Edits to a minibinder against an Actinomycetes DUF427 domain-containing protein

The starting design is a 66-residue minibinder that lays its first two helices against the strands and loops of a DUF427 domain-containing protein from Actinomycetes.

Target sequence: MDQLGGPAPPAAPRAPESVWDYPRPPATSPDDRVVVVECAGQVVAESRRTIRVLETSHPPVFYVPPQDVRTELLRPAAGGRTWCEWKGAARYYDVVVGEEVRARAAWTYFHPEPAYADLTAFFAFYPSRVDRCTVAGEVVTAQEGDFYGGWITSEVRGPFKGAPGTRLW

Starting design: MDFIDEIDAMAFRALVKFNPKQFKEFLEVFNEVYDIVKEKGKLTPEEKEELRQRLEDAFDKIKASQ

Backbone model:
């Protein structure tokens, strides 16, 4: 009996990665799965050419090339830069869709440290500050902690930095 | 808004305005300016104006080549 007209079964999950096997300093890893970021009824970003940043104790952050982002929906955010000891100074952006403003929901590095030059002008999004992030159709759970922007899916296992008591992880 | 914020804002304007090849051309000048700002730390108003003009000139030159 074939599956005429029925939905395709979900893709099999990848074998889980332990975030404790990720290196420090962080590694970059190109990823070809479809990544979608949605906010206020709009697709803000959609890409098959993201770069994952992999750091010990953190779920990956997916960095989206600017050509795959609707940059007309981004506005420079108040609140200044932050400094990453590995990547350099991050610049933050609000996601603005009509009258909806999601403050400091995205960030980028215009002048990253040389080891991370491939991330130049790529945008990362806080899953907790937009409406939905997906990786290959799987809905992302946000990493705990206001500062961290990691994307938790079934492909990774923790424990993850960000919960109470994990500041030094 | 400090001067790094100002030049980052110009980089974002270039990102929105230019195709990927043109943006890479802008970034070459942006990186030169950013390195100067980072190395000097503090800039006189005259130094800021000179660097601002270098970025604006690069922006306008690339825009005119469209």
């Amino acid at each position: 009996m074939d599956q005429l007209g029925g939905p395709a079964p979900p893709a099999a999950p990848r074998a889980p990665e332990s975030v404790w096997d990720y290196p420090r300093p962080p590694a970059t890893s190109p990823d070809d799965r479809v990544v979608v970021v949605e906010c206020a009824g709009q697709v803000v970003a959609e890409s098959r050419r993201t770069i994952r940043v992999l750091e010990t104790s953190h779920p990956p952050v997916f960095y989206v090339p600017p050509q795959d982002v609707r940059t007309e929906l981004l506005r420079p955010a108040a609140g200044g830069r932050t400094w990453c000891e590995w990547k350099g100074a991050a610049r933050y952006y609000d996601v603005v869709v009509g009258e909806e403003v999601r403050a400091r929901a995205a960030w980028t590095y215009f002048h990253p440290e040389p080891a991370y030059a491939d991330l130049t002008a790529f945008f990362a999004f806080y899953p907790s500050r937009v409406d939905r992030c997906t990786v290959a159709g799987e809905v992302v759970t946000a990493q705990e902690g206001d500062f961290y922007g990691g994307w938790i899916t079934s492909e990774v296992r923790g424990p993850f930095k960000g919960a109470p008591g994990t500041r030094l992880w | 808004m400090d001067f790094i914020d100002e030049i980052d804002a110009m980089a974002f304007r270039a990102l929105v305005k230019f195709n990927p090849k043109q943006f890479k051309e802008f970034l070459e000048v942006f990186n030169e300016v950013y390195d100067i700002v980072k190395e000097k730390g503090k800039l006189t108003p005259e130094e800021k104006e000179e660097l601002r003009q270098r970025l604006e000139d690069a922006f306008d030159k690339i825009k005119a080549s469209q």

On the binder's first helix, Phe12 sits among the target's Leu74, Tyr93, Phe110 and Phe123, with Ala11 and Leu15 making nonpolar contacts nearby. Toward the binder's N-terminus, Asp2, Asp5 and Asp8 form salt bridges in a patch made by target Arg81 and Arg91. The second helix runs along the target loop carrying Phe110, His111 and Glu113. All structures and effects on binding here are judgments from computer modelling, not measurements. Each mutant is built on and compared with the baseline, meaning the best design up to that point.

1. Ala11→Phe enlarges a small first-helix side chain that rests against target Phe110. The edit is predicted to be deleterious. The new ring still meets Phe110, and binder Leu27 gains contact with target Thr120, but binder Phe23 comes off Phe110 and Asp5 loses its salt bridge to target Arg81. The added bulk probably disturbs the way its neighbours sit.

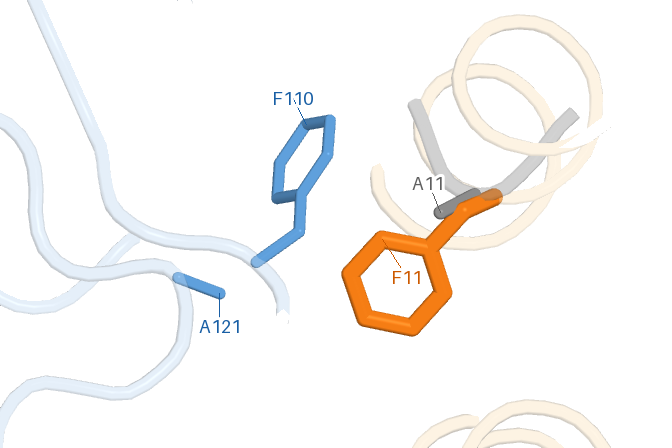
Ala11→Phe beside target Phe110 and Ala121, with the old side chain in gray, the new one in orange and target residues in blue. Only one of the repeated predictions is pictured each time, with dashes for its possible hydrogen bonds; the description keeps to bonds found in a majority of the models.

2. Phe12→Lys puts a flexible, charged side chain in place of the ring that touches target Leu74, Tyr93, Phe110 and Phe123. This mutant is predicted to bind far more weakly. It cannot be placed reliably on the target, so its contacts are unknown. A likely cause is that a largely hydrophobic pocket loses its occupant and is offered a charge instead.

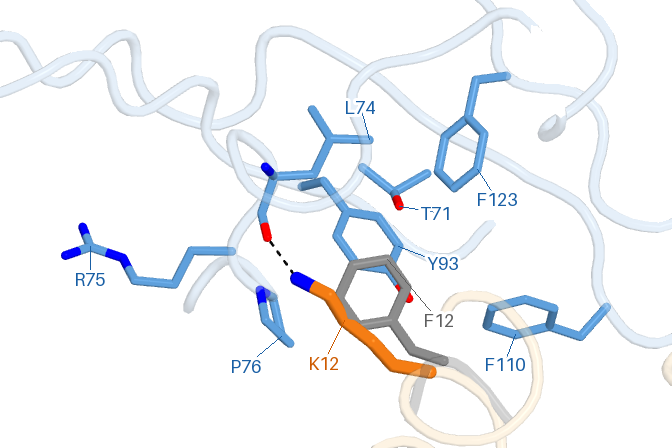
Lys replacing binder Phe12, with target residues including Leu74, Arg75, Tyr93, Phe110 and Phe123.

3. Asp35→Asn removes the charge from a second-helix residue that hydrogen-bonds to target His111. The predicted effect is neutral, and the baseline keeps Asp35. Asparagine also bonds to His111, which suggests that this contact needs a polar partner but not a negative charge.

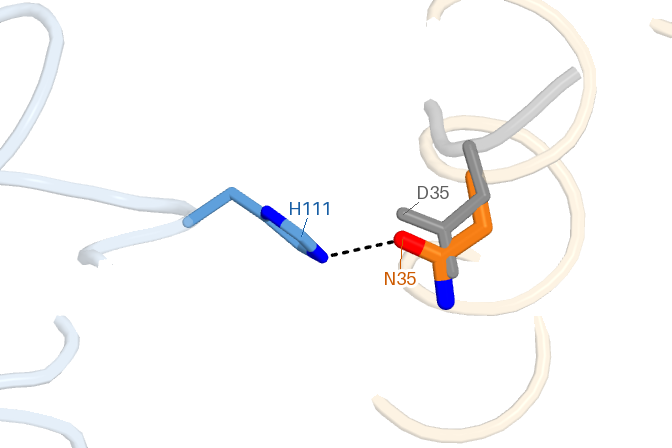
The Asp35→Asn edit next to target His111.

4. Asp8→Asn makes the same acid-to-amide swap on the first helix, where Asp8 lies against target Arg91 and Phe110 and forms a salt bridge with the arginine. Weaker binding is predicted. Asn8 keeps the Phe110 contact but no longer engages Arg91, while binder Leu15 now also reaches Phe110. Giving up the arginine with no new polar bond in return plausibly accounts for the cost.

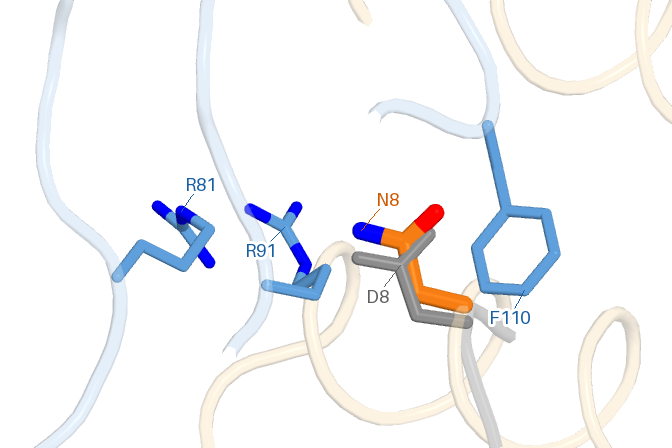
Asp8→Asn shown with target Arg81, Arg91 and Phe110.

5. Phe23→Met exchanges a second-helix ring, which leans on target Phe110 and Ala121, for a flexible nonpolar chain. The exchange is predicted to be deleterious. Met23 finds no lasting contact with the target, and the salt bridge from binder Lys38 to target Glu113 disappears, although binder Leu15 picks up Ala121. Hydrophobicity alone seems insufficient here, and the broad, rigid ring may be what spans the gap.

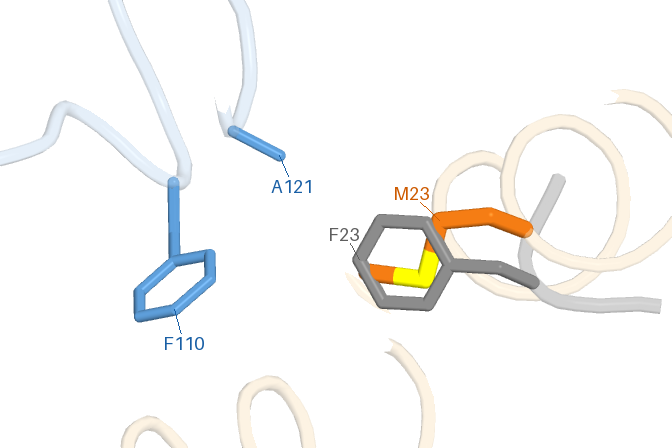
Phe23→Met alongside target Phe110 and Ala121.

6. Phe12→Gly removes the side chain lodged among target Leu74, Tyr93, Phe110 and Phe123. The prediction is strongly deleterious, and no dependable bound arrangement emerges. Glycine adds no charge, so simply emptying the pocket may be enough to do the damage, though it could also loosen the first helix.

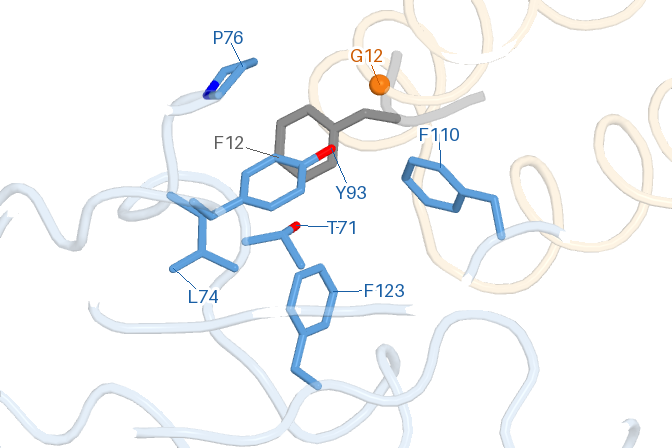
Phe12→Gly amid target Thr71, Leu74, Pro76, Tyr93, Phe110 and Phe123.

7. Ala9→Asn places an amide at a first-helix position that has no consistent contact with the target. The mutant is predicted to bind more tightly and becomes the baseline. Asn9 hydrogen-bonds to target Arg91, and binder Asp5 gains a backbone hydrogen bond with the same residue, while Asp8 loses its salt bridge to it. The new bonds appear to outweigh that loss, so Arg91 may be served as well by suitably placed neutral partners as by a charge.

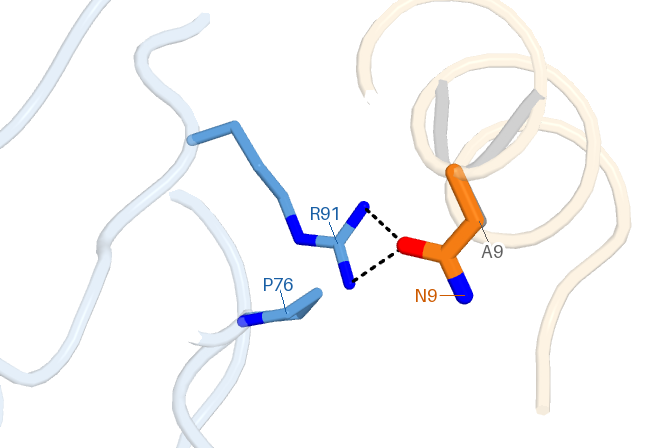
The Ala9→Asn edit near target Pro76 and Arg91.

8. Phe12→Ile, made with Asn9 now in place, offers a branched aliphatic side chain to the target pocket that holds the ring, lined by Leu74, Tyr93, Phe110 and Phe123. Binding is predicted to be much weaker. The modelled binder has no trustworthy position on the target. Since isoleucine is hydrophobic too, the pocket presumably depends on the size, flatness or aromatic character of phenylalanine.

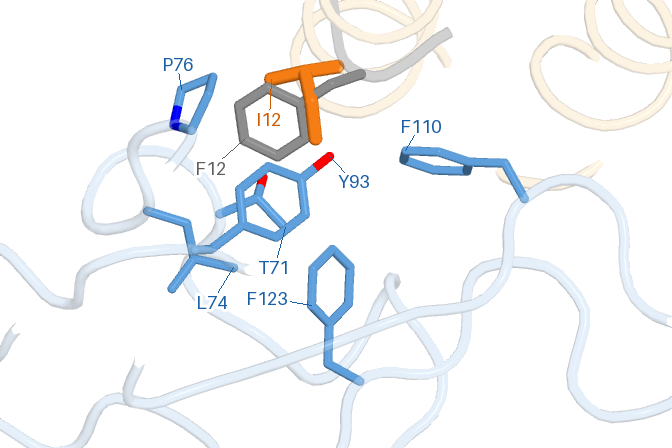
Ile replacing binder Phe12, with target residues including Leu74, Tyr93, Phe110 and Phe123.

9. Leu27→Lys introduces a long, positive side chain on the second helix, where leucine only grazes target Phe110 and Thr120. This edit is predicted to be deleterious. Yet Lys27 lies against both residues and hydrogen-bonds to the Phe110 backbone, and binder Asn9, Leu15 and Phe30 gain contacts with target Pro76, Ala121 and His111, respectively. The contacts do not explain the result. Partly burying a charge and restraining a flexible chain may cost more than they return.

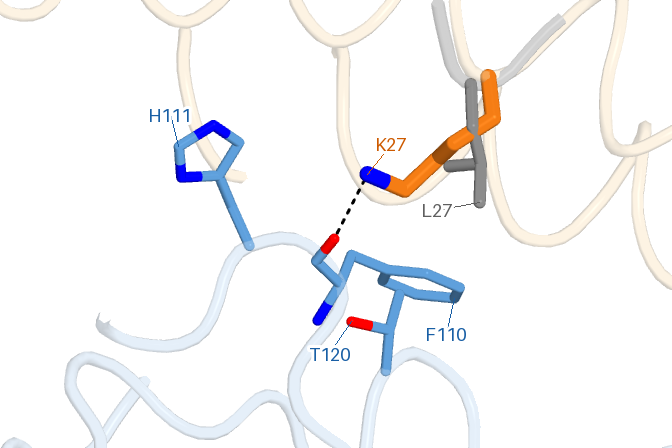
Leu27→Lys shown with target Phe110, His111 and Thr120.

10. Val16→Asp puts an acid on the first helix in place of a nonpolar residue that brushes target Thr71. The mutant is predicted to bind more weakly, even though Asp16 forms a hydrogen bond to Thr71. One possibility is that this bond fails to repay the cost of stripping water from a carboxylate beside the hydrophobic pocket.

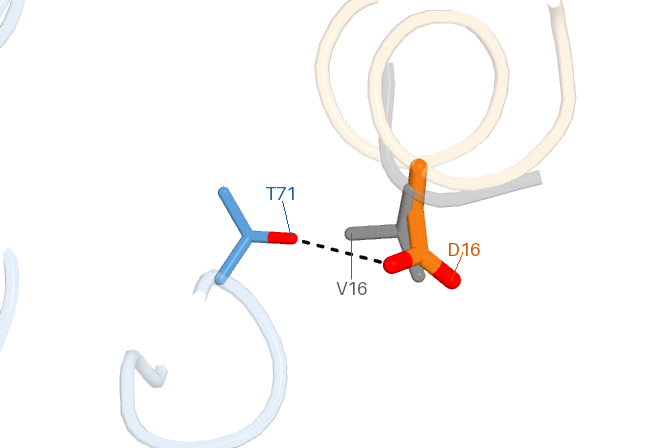
The Val16→Asp edit next to target Thr71.

11. Phe12→Leu substitutes a helix-friendly hydrophobic residue for the ring contacting target Leu74, Tyr93, Phe110 and Phe123. A large loss of binding is predicted, and the binder's placement becomes uncertain. Leucine suits a helix better than isoleucine or glycine does, so poor filling of the pocket is a likelier explanation than a destabilized helix.

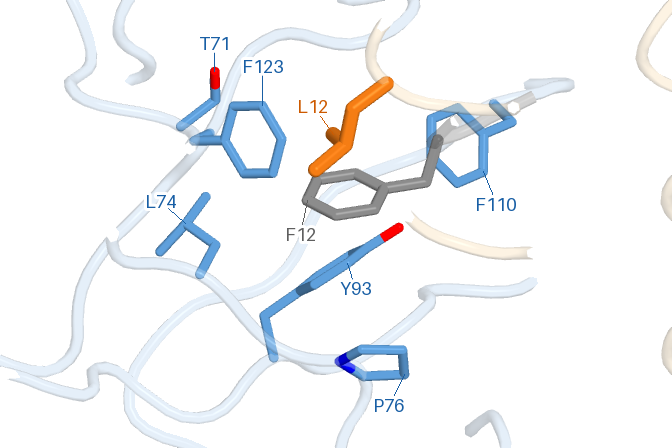
Phe12→Leu amid target Thr71, Leu74, Pro76, Tyr93, Phe110 and Phe123.

12. Phe12→Gln presents an uncharged polar side chain to the same target pocket around Tyr93 and Phe123. It is predicted to be strongly deleterious. There is no reliable complex from which to read contacts, but an amide would be expected to replace little of the ring's nonpolar surface and to need hydrogen-bond partners of its own.

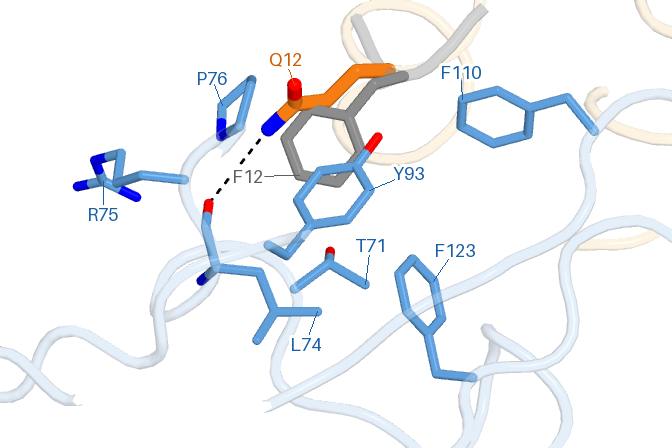
Gln replacing binder Phe12, with target residues including Leu74, Arg75, Tyr93, Phe110 and Phe123.

13. Leu27→His brings a polar ring to the second-helix position that lightly touches target Phe110 and Thr120. The edit is predicted to be beneficial, and His27 joins Asn9 in the baseline. The histidine hydrogen-bonds to the Phe110 backbone and rests on Thr120, while binder Leu15 gains contact with target Ala121. The lysine mutant makes these contacts too, so the difference probably lies in the side chain itself: histidine is less flexible and can offer the bond while remaining uncharged.

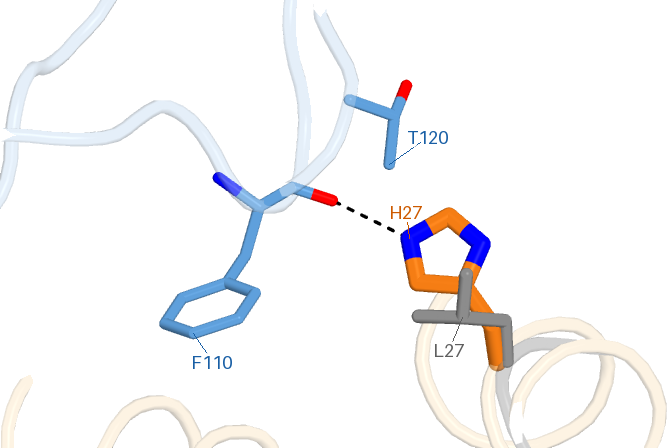
Leu27→His alongside target Phe110 and Thr120.

14. Asn31→Ser shortens a second-helix residue that, in the current baseline, both lies against target His111 and hydrogen-bonds to it. Predicted binding is essentially unchanged, so Asn31 stays. Serine retains the hydrogen bond and gives up the packing, which implies that the extra surface of asparagine contributes little.

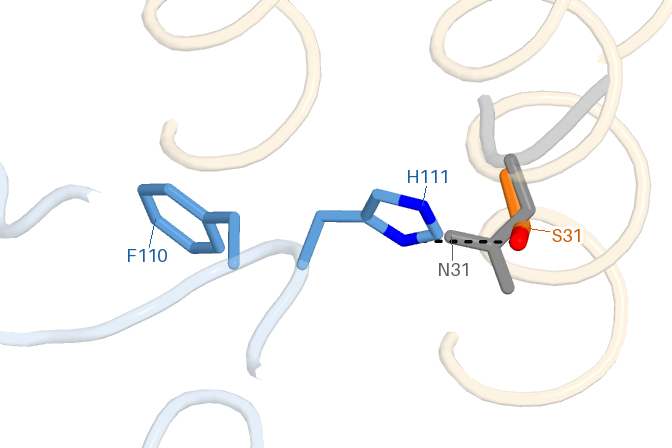
The Asn31→Ser edit near target Phe110 and His111.

15. Asn9→Phe swaps in an aromatic ring for the amide that now touches target Pro76 as well as bonding to Arg91. This mutant is predicted to bind more weakly. Phe9 keeps the Pro76 contact, but the hydrogen bonds to Arg91 from binder positions 9 and 5 are gone, and binder Phe12 loses touch with target Thr71. The Asp8 salt bridge to Arg91 returns without making up the difference. This supports the view that Asn9 helps through hydrogen bonding more than through added bulk.

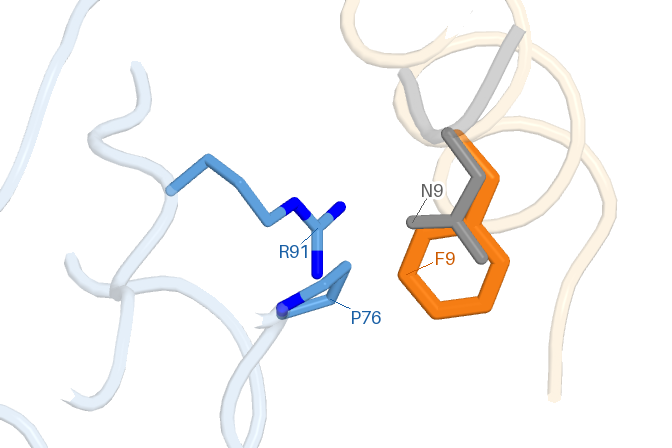
Asn9→Phe shown with target Pro76 and Arg91.

16. Asp5→Glu lengthens a first-helix acid that forms a salt bridge with target Arg81 and meets Arg91 through packing and a backbone hydrogen bond. The edit is predicted to be neutral and is not carried forward. Glu5 preserves both Arg91 interactions and lies against Arg81 without the salt bridge. That particular ion pair seems dispensable, or else the new packing offsets its loss.

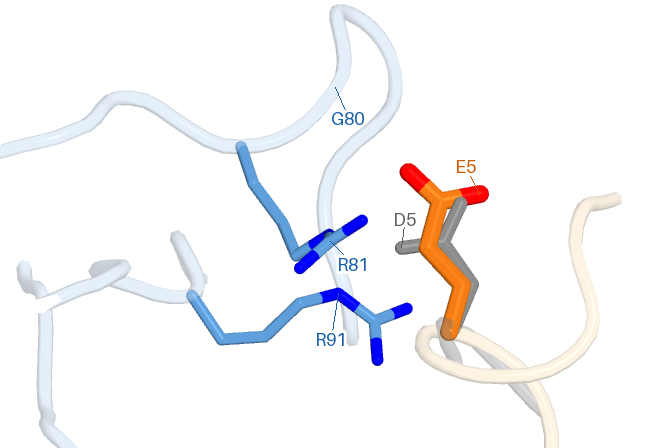
Asp5→Glu alongside target Gly80, Arg81 and Arg91.

17. Phe12→Leu is made on the baseline carrying both Asn9 and His27, where the ring contacts target Thr71, Leu74, Pro76, Tyr93, Phe110 and Phe123. The mutant is predicted to bind far more weakly. This time contacts can be read, and Leu12 reaches only Tyr93. Binder Asp8 gains a salt bridge to target Arg81 and Val16 settles against target Thr71, but these do not compensate. The smaller side chain apparently leaves much of the pocket unfilled, even in an otherwise improved interface.

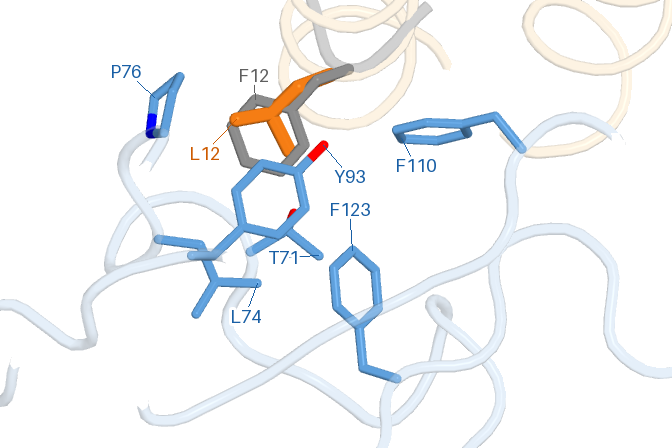
Leu replacing binder Phe12, with target Thr71, Leu74, Pro76, Tyr93, Phe110 and Phe123.

The best design overall carries Ala9→Asn and Leu27→His. It is predicted to bind much more tightly than the starting design, and its interface is modelled with confidence.

Final design: MDFIDEIDNMAFRALVKFNPKQFKEFHEVFNEVYDIVKEKGKLTPEEKEELRQRLEDAFDKIKASQ

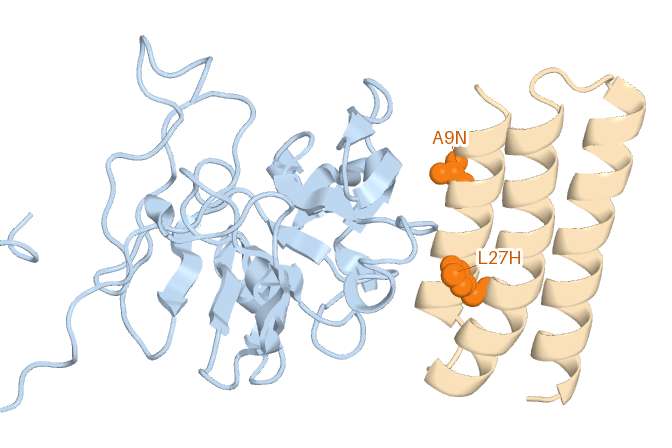
The whole final complex, with the target in pale blue, the binder in pale orange, and the changed side chains, Asn9 and His27, as orange spheres.

Above all, the predictions favor phenylalanine at binder position 12, filling the target pocket around Leu74, Tyr93, Phe110 and Phe123. Lysine, glycine, isoleucine, leucine and glutamine all carry a large predicted penalty there, and other aromatic residues are untested. Around this anchor, the models prefer a small residue at 11 and phenylalanine over methionine at 23, with binder Leu15 and Phe30 adding further nonpolar contact.

The predicted gains come from compact polar side chains at positions that start with little or no target contact: asparagine at 9 bonding to target Arg91, and histidine at 27 bonding to the backbone of target Phe110. Facing the target's arginines, aspartate is preferred to asparagine at binder position 8, at least before Asn9 is present, and either acid serves at 5. Binder positions 31 and 35 tolerate the polar substitutes tried, both of which keep a hydrogen bond to target His111.

The predictions argue against giving up the rings at 12 and 23, adding a bulky ring at 9 or 11, and placing aspartate at 16 or lysine at 27. Those last two edits each add a hydrogen bond and still weaken predicted binding, so beside this hydrophobic patch a new bond looks most useful when it comes without a new charge.